Researcher: The surface this nanobody covers on Protein BolA runs from a helix through a loop into a short strand, and takes in neighbouring helical patches.

The target sequence is MNRGPIENKIINSLINSMNVSSLKVLNESFMHNVPKDSESHFKIVIVSNDFKNLSLIQRHKLVYKSLNNIMNNIHALSIQSFSDDEFALNPIILDSPECANKK

The starting nanobody is QVQLVESGGGLVQAGGSLRLSCAASGFTGIIHAMHWYRQAPGKEREWVAAIYARGGSTHYADSVKGRFTISRDNAKNTVYLQMNSLKPEDTAVYYCNVTYLSPPVGLENYWGQGTQVTVSS

Computed backbone of the complex, before any changes:
């Protein structure tokens, strides 16, 4: 499946600015009444040791800082974050549709 | 074809040392990070250590700090785990994991099959 240019920018921005251990970027634009091939709504699931000892708010700020140059191109961004030790305890979260809850 | 092959496991007495290796082959893109995980029978998987391409930074779980050292040889695409002052609690299967930017798929993680480390008292 070909990625659009915004999805590619998200991936590259995160891996160039953070110590990323695992990353999933989901274009969820199709769940909204938008044109085909839109890249307006994203969910990211990100694992990074940079999140260790950070609160949820601090983790979101770090991700938004890393994506600063492209946030104007994104209408909605959902973030699910883990440190590496948290990820080891919850590996099924990345593979489960329930963890990617639409609502 | 992407492959990760762990080696260096075995039986060792408490206080001893082992060096694990994980050789990565078939990667044509950027290996962004390399990791070690371990899992003892009946327990959940535990992250052990990571080394990142960005600045060569290394990170360790608290349970192994000061005893284990992760390193990599970029020319061989190989990551090492030097394990010193081993304890029976370190007994586990050790797994290599690689974070890899794979055109056209994107950022992926690959797992090795594991190597057994057994520390006797």
């Amino acid at each position: 499946m070909n990625r659009g240019p915004i999805e590619n920018k998200i991936i590259n921005s995160l891996i160039n600015s953070m110590n990323v251990s695992s990353l999933k970027v989901l274009n969820e634009s199709f769940m909204h009444n938008v044109p085909k091939d839109s890249e307006s709504h994203f969910k990211i699931v990100i694992v990074s040791n940079d999140f260790k000892n950070l609160s949820l708010i601090q983790r979101h700020k770090l991700v938004y800082k890393s994506l600063n140059n492209i946030m104007n191109n994104i209408h909605a961004l959902s973030i699910q974050s883990f440190s590496d030790d948290e990820f080891a305890l919850n590996p099924i979260i990345l593979d489960s549709p329930e963890c990617a809850n639409k609502k | 074809q992407v492959q990760l092959v762990e080696s260096g496991g075995g039986l060792v007495q408490a206080g001893g040392s082992l060096r694990l290796s994980c050789a990565a082959s078939g990667f044509t893109g950027i290996i962004h990070a390399m990791h070690w995980y371990r899992q003892a029978p009946g327990k959940e998987r535990e992250w052990v250590a990571a080394i990142y391409a960005r600045g060569g930074s290394t990170h360790y779980a608290d349970s192994v700090k000061g005893r284990f050292t992760i390193s990599r040889d970029n020319a061989k695409n190989t990551v090492y785990l030097q394990m010193n002052s081993l304890k029976p609690e370190d007994t586990a299967v050790y797994y290599c994991n690689v974070t890899y930017l794979s055109p056209p798929v994107g950022l992926e993680n690959y797992w090795g099959q594991g190597t057994q480390v057994t520390v006797s008292s």

How should I read the results?

Modeller: All structures and binding effects here come from computation, with nothing measured. Numbering is sequential along each chain, not by an antibody scheme. Every change is in the binder, and each round is compared with the incumbent, the best design so far.

Researcher: The first round combines H32→N in CDR1 with T99→A and N109→H in CDR3. What happens?

Modeller: It ranks far worse. Originally, H32 lies against target I15 and V20, while T99 and N109 hydrogen-bond to the backbone of target S21. The variant has no reliable predicted pose, so there are no new contacts to read, and no single change can be blamed.

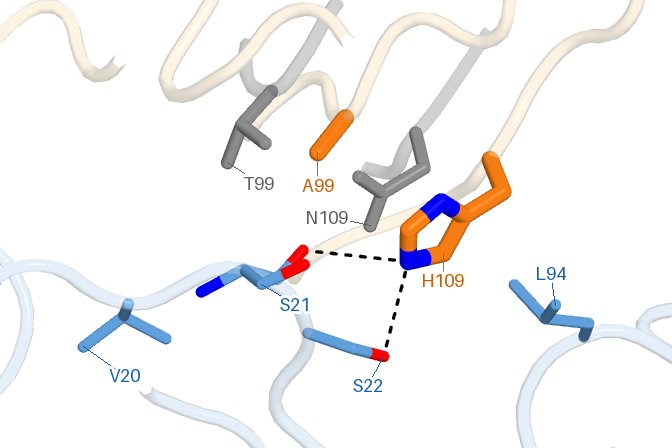
N109→H and T99→A near target V20, S21 and S22, with old side chains gray, new ones orange and target residues blue. Each close-up shows one of several predicted models, with close polar atoms joined by dashes; only those that persist from model to model count as bonds in the text.

Researcher: What about H32→N with P104→T and E108→D, both in CDR3?

Modeller: The predicted effect is positive, and this becomes the incumbent. N32 gives up histidine's packing but keeps its hydrogen bond to the target V20 backbone. T104 gains a backbone hydrogen bond to target R3, which proline only grazes, and D108 forms a salt bridge with target K24. These gains may outweigh the loss of binder W47's hydrogen bond to target D84, though the credit is shared.

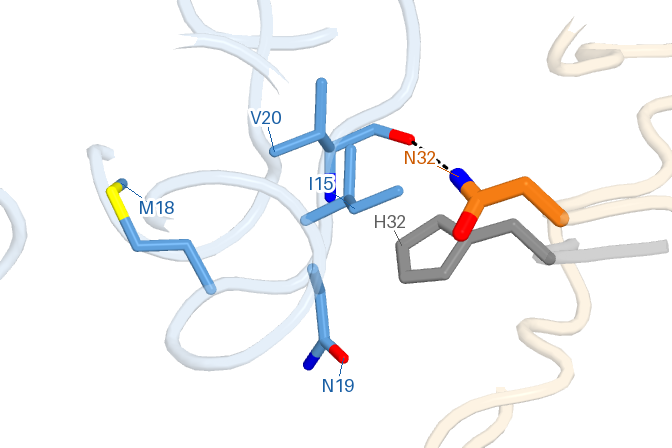
H32→N beside target I15, M18, N19 and V20.

Researcher: How do A50→Q in CDR2, T104→D and V105→Y fare together?

Modeller: They are computed to be unfavorable. Q50 reaches further than alanine and hydrogen-bonds to target S21, N49 and D84. However, D104 loses the bond to target R3, while Y105 merely keeps valine's backbone bond there. Binder Y52 also rearranges its hydrogen bonds. Extra polar contacts evidently do not guarantee a better prediction.

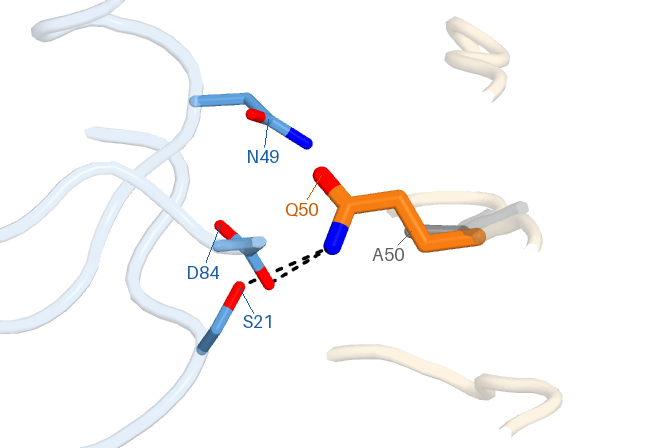
A50→Q with target S21, N49 and D84.

Researcher: And G55→N alone, in CDR2?

Modeller: That ranks better and is carried forward. Glycine makes no lasting contact, whereas asparagine hydrogen-bonds to target N19. Neighbouring binder R54 shifts its backbone partner from target N16 to M18. Amides can both donate and accept hydrogen bonds, so pairing N55 with N19 plausibly explains the gain.

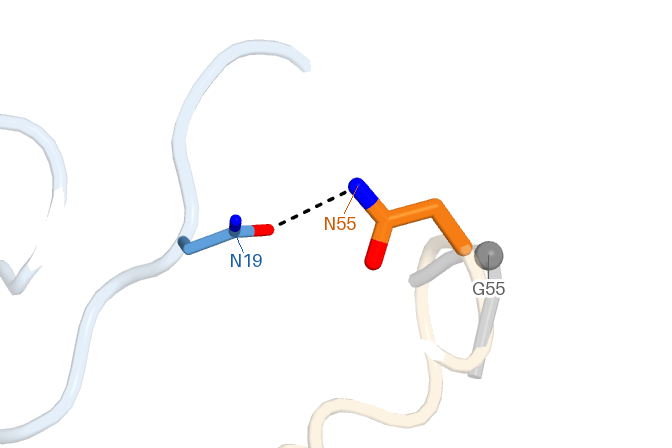
G55→N next to target N19.

Researcher: What does A33→S do in CDR1?

Modeller: The predicted effect is roughly neutral, so the incumbent stays. Alanine brushes target V20, and serine brushes V20 and S21 without its hydroxyl gaining a bond. Binder D108 loses its salt bridge to target K24, which suggests that bridge is dispensable.

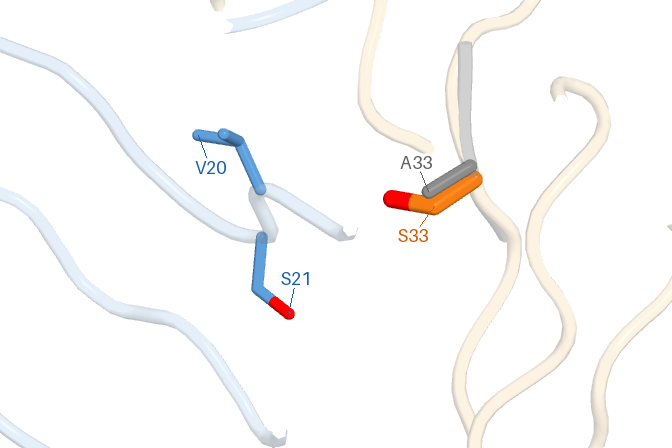
A33→S near target V20 and S21.

Researcher: Next come Y52→K and S57→L in CDR2, with L107→W in CDR3. How do they rank?

Modeller: Far worse, and the complex cannot be modelled with confidence. In the incumbent, Y52 rests on target N19 and V20 and hydrogen-bonds to S21 and N49. Binder S57 bonds to target N19, and L107 fits against target I15 and L23. Losing the ring, losing serine's hydroxyl or crowding in a tryptophan could each be responsible.

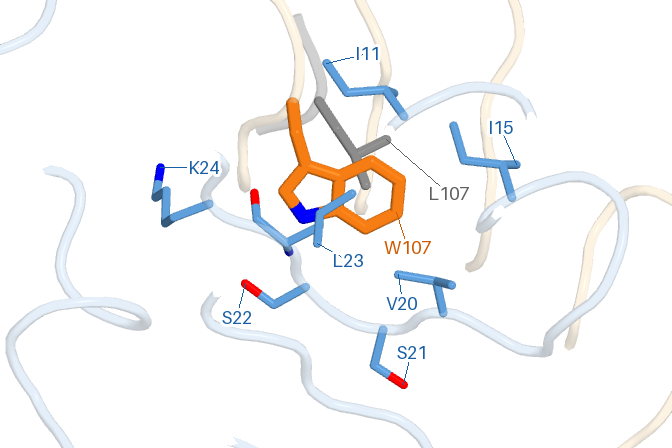
L107→W laid onto the incumbent's pose, near target I15, S22 and L23.

Researcher: Suppose the changes are N32→L, Y52→R and D108→Q?

Modeller: The predicted effect is strongly negative, with no dependable pose. Leucine's side chain cannot hydrogen-bond to the target V20 backbone, arginine replaces the ring lying on target N19 and V20, and glutamine lacks the charge to pair with target K24. This round cannot separate those costs.

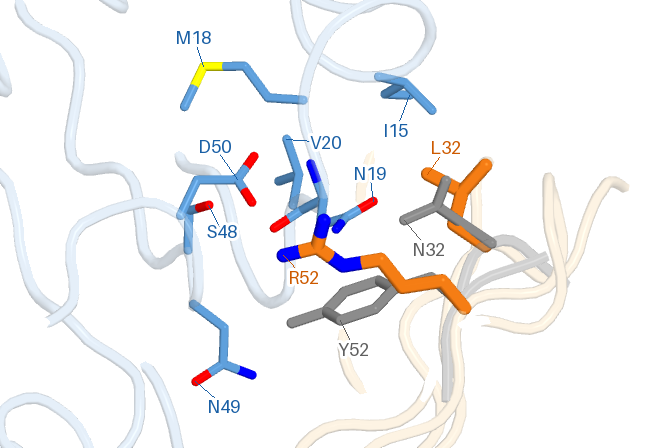
Y52→R and N32→L laid onto the incumbent's pose, near target I15, N19, V20 and N49.

Researcher: And N32→D by itself?

Modeller: It is computed to be highly unfavorable, and the binder's placement becomes uncertain. Aspartate is nearly the same shape as asparagine, but it is charged and normally cannot donate a hydrogen bond. Histidine and asparagine both can, and both bond to the target V20 backbone, so I infer that this spot wants a donor facing a backbone carbonyl.

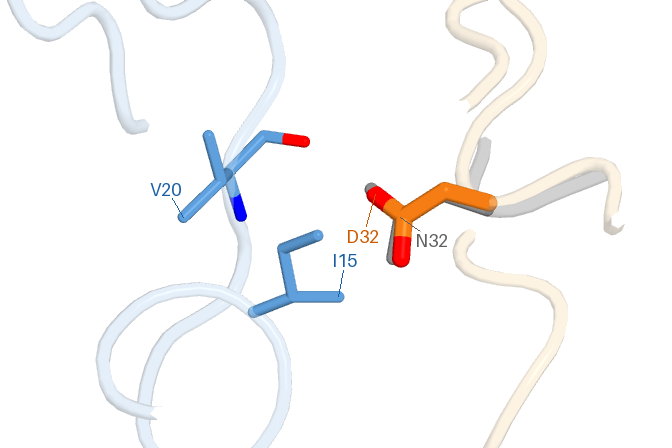
N32→D laid onto the incumbent's pose, beside target I15 and V20.

Researcher: What follows from H59→G in CDR2, plus T99→Q and L107→I?

Modeller: The variant ranks far below the incumbent and yields no trustworthy pose. Glycine removes the ring resting on target N49. Glutamine puts a longer side chain against target S21, and isoleucine moves the branch point of the residue facing target I15 and L23. Any of these might spoil the fit.

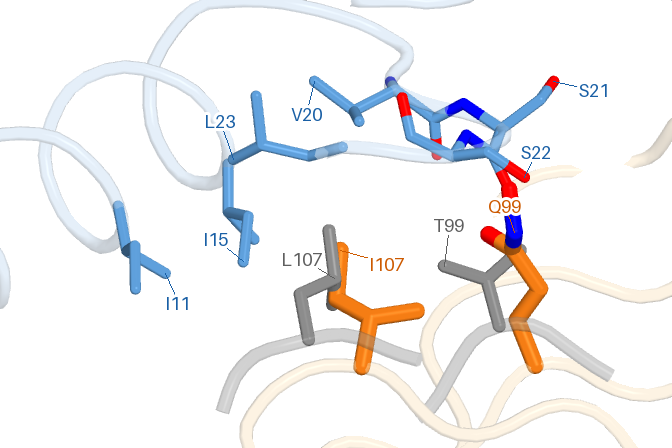
L107→I and T99→Q near target I15, S21, S22 and L23.

Researcher: What is the result for Y52→R on its own?

Modeller: A large negative predicted effect, again without a credible pose. Tyrosine offers a flat ring to target N19 and V20 while hydrogen-bonding to S21 and N49. Flexible, charged arginine probably cannot do both jobs. This change alone could account for the result of the earlier round containing it.

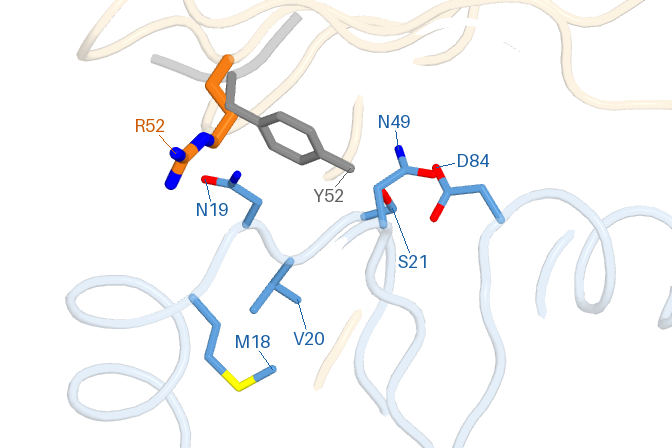
Y52→R laid onto the incumbent's pose, among target N19, V20, S21 and N49.

Researcher: How about N55→R with T99→N and L101→F in CDR3?

Modeller: That set ranks far worse. R55 keeps the hydrogen bond to target N19, adds one to the S17 backbone and lies against M18 and N19, but binder R54 loses its hold on target S17 and M18. The adjacent arginines may be competing. N99 loses threonine's bond to target S21, while F101 presses on target I11, which leucine only skims. With both gains and losses, the contacts do not explain so large a drop.

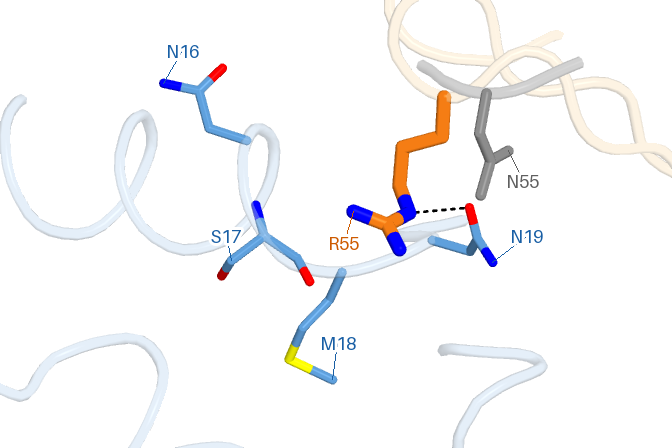
N55→R alongside target N16, S17, M18 and N19.

Researcher: And N55→H alone?

Modeller: It is computed to be unfavorable. Histidine makes no persistent contact where asparagine bonds to target N19, and binder R54 also loses its hydrogen bonds to target N19 and the M18 backbone. The compact amide seems to suit this spot and to support its neighbour.

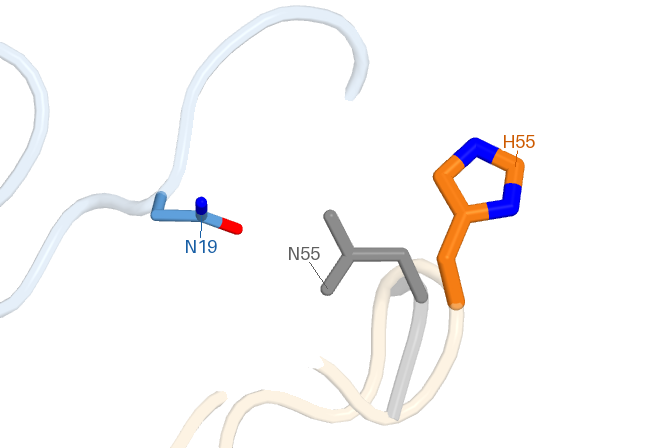
N55→H near target N19.

Researcher: Where do N32→Q, R54→I and D108→G lead?

Modeller: To a sharply negative predicted effect and an unresolved pose. Glutamine keeps the amide but may be too long for the bond to target V20. Isoleucine cannot reproduce R54's side-chain hydrogen bonding along the target loop at M18 and N19, and glycine removes the charge facing target K24. Their individual shares are unknown.

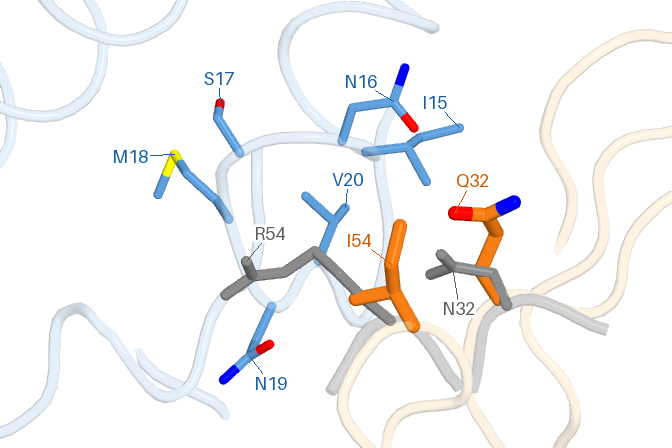
R54→I and N32→Q laid onto the incumbent's pose, along target residues I15 to V20.

Researcher: What of T104→D, G106→Y and N109→Y, all in CDR3?

Modeller: Together they are computed to be very unfavorable. D104 only grazes target R3, as threonine does in this incumbent, while Y106 now leans on it. Y109 lies against target S21, S22 and F87, but loses asparagine's hydrogen bonds to S22 and the S21 backbone. Binder D108's salt bridge also goes. Added bulk may be a poor substitute for polar pairing with this strand, though the round does not isolate that.

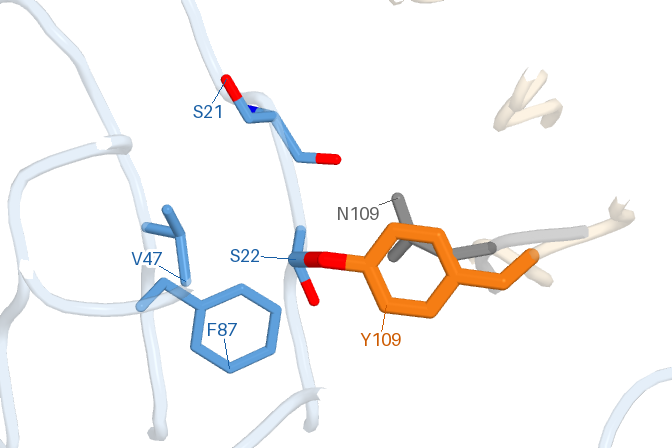
N109→Y with target S21, S22, V47 and F87.

Researcher: How does A33→S perform with T99→A and Y100→A in CDR3?

Modeller: The combination ranks better and becomes the incumbent. S33 again just brushes target V20 and S21, A99 gives up threonine's bond to target S21, and position 100 has no stable contact before or after. Binder L107 shifts from target I15 toward S22, R54 swaps the target M18 backbone for that of S17, and D108 loses its salt bridge. These contacts do not explain the gain, though smaller side chains might let CDR3 settle differently.

H32→N and T99→A have now each appeared in an improved design. That casts suspicion on N109→H in the first round, although the surrounding changes differ.

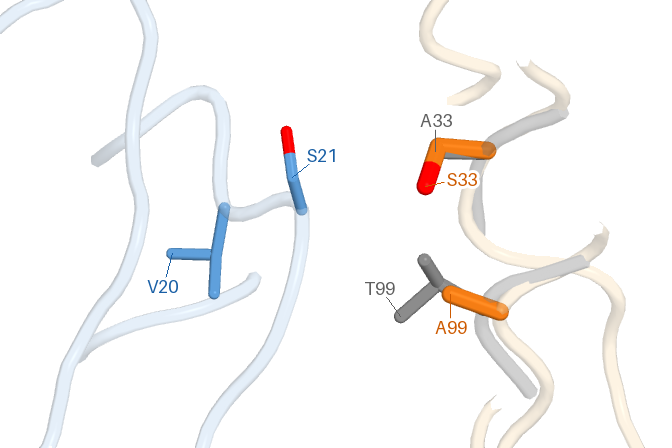
T99→A and A33→S beside target V20 and S21.

Researcher: And Y52→S, N55→T and S57→Q, all in CDR2?

Modeller: They rank far worse, leaving no convincing pose. All three original residues touch target N19, Y52 through its packing and the others through hydrogen bonds. The replacements are still polar, but they lack the ring and differ in reach, so geometry probably matters as much as polarity here.

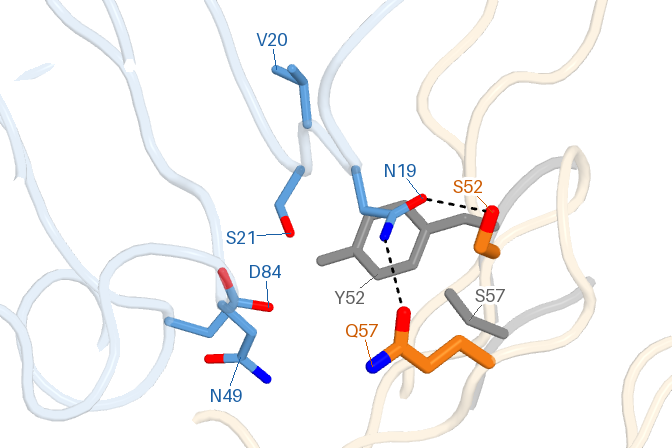
Y52→S and S57→Q near target N19, V20, S21 and N49.

Researcher: Which design comes out best overall?

Modeller: The one carrying H32→N, A33→S, G55→N, T99→A, Y100→A, P104→T and E108→D. It ranks far better than the start, with a confidently predicted interface.

Its sequence is QVQLVESGGGLVQAGGSLRLSCAASGFTGIINSMHWYRQAPGKEREWVAAIYARNGSTHYADSVKGRFTISRDNAKNTVYLQMNSLKPEDTAVYYCNVAALSPTVGLDNYWGQGTQVTVSS

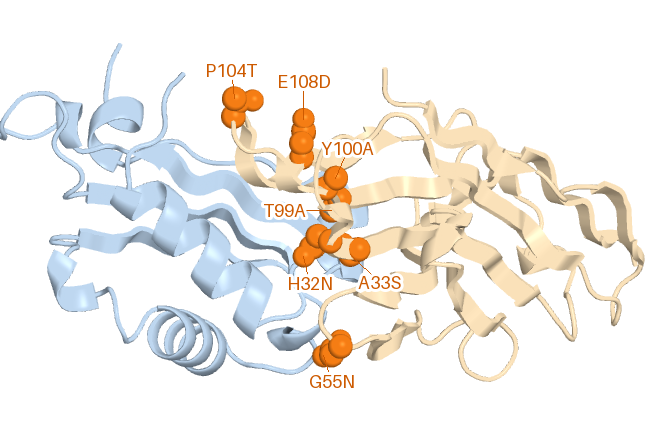
The whole final complex, with the target pale blue, the binder pale orange and side chains that differ from the start as orange spheres.

Researcher: So what does this target want from a binder?

Modeller: The predictions favor precise hydrogen bonding along the target's stretch from S17 to S22. Single changes give the clearest evidence: a compact donor at binder position 32 for the V20 backbone, tyrosine at 52 spanning N19, V20, S21 and N49, and asparagine at 55 for N19. Binder R54 and S57 also bond to N19, and N109 pairs with S21 and S22, though these are only changed in groups.

Around that core, the final model places binder L101 on target I15, L107 on S22 and L23, and V105's backbone against R3. Aromatic side chains cover the remainder, with binder H35 on target S21, Y37 on A88, H59 on N49, and W47 on N49, D84 and D85. Binder D62 forms a salt bridge with target K52. Small residues are accepted at binder positions 33, 99 and 100, and the salt bridge to target K24 appears optional.

The predictions argue against aspartate at 32, arginine at 52 and histidine at 55. More tentatively, they discourage replacing N109 with a ring or adding bulk simply to touch more of the target.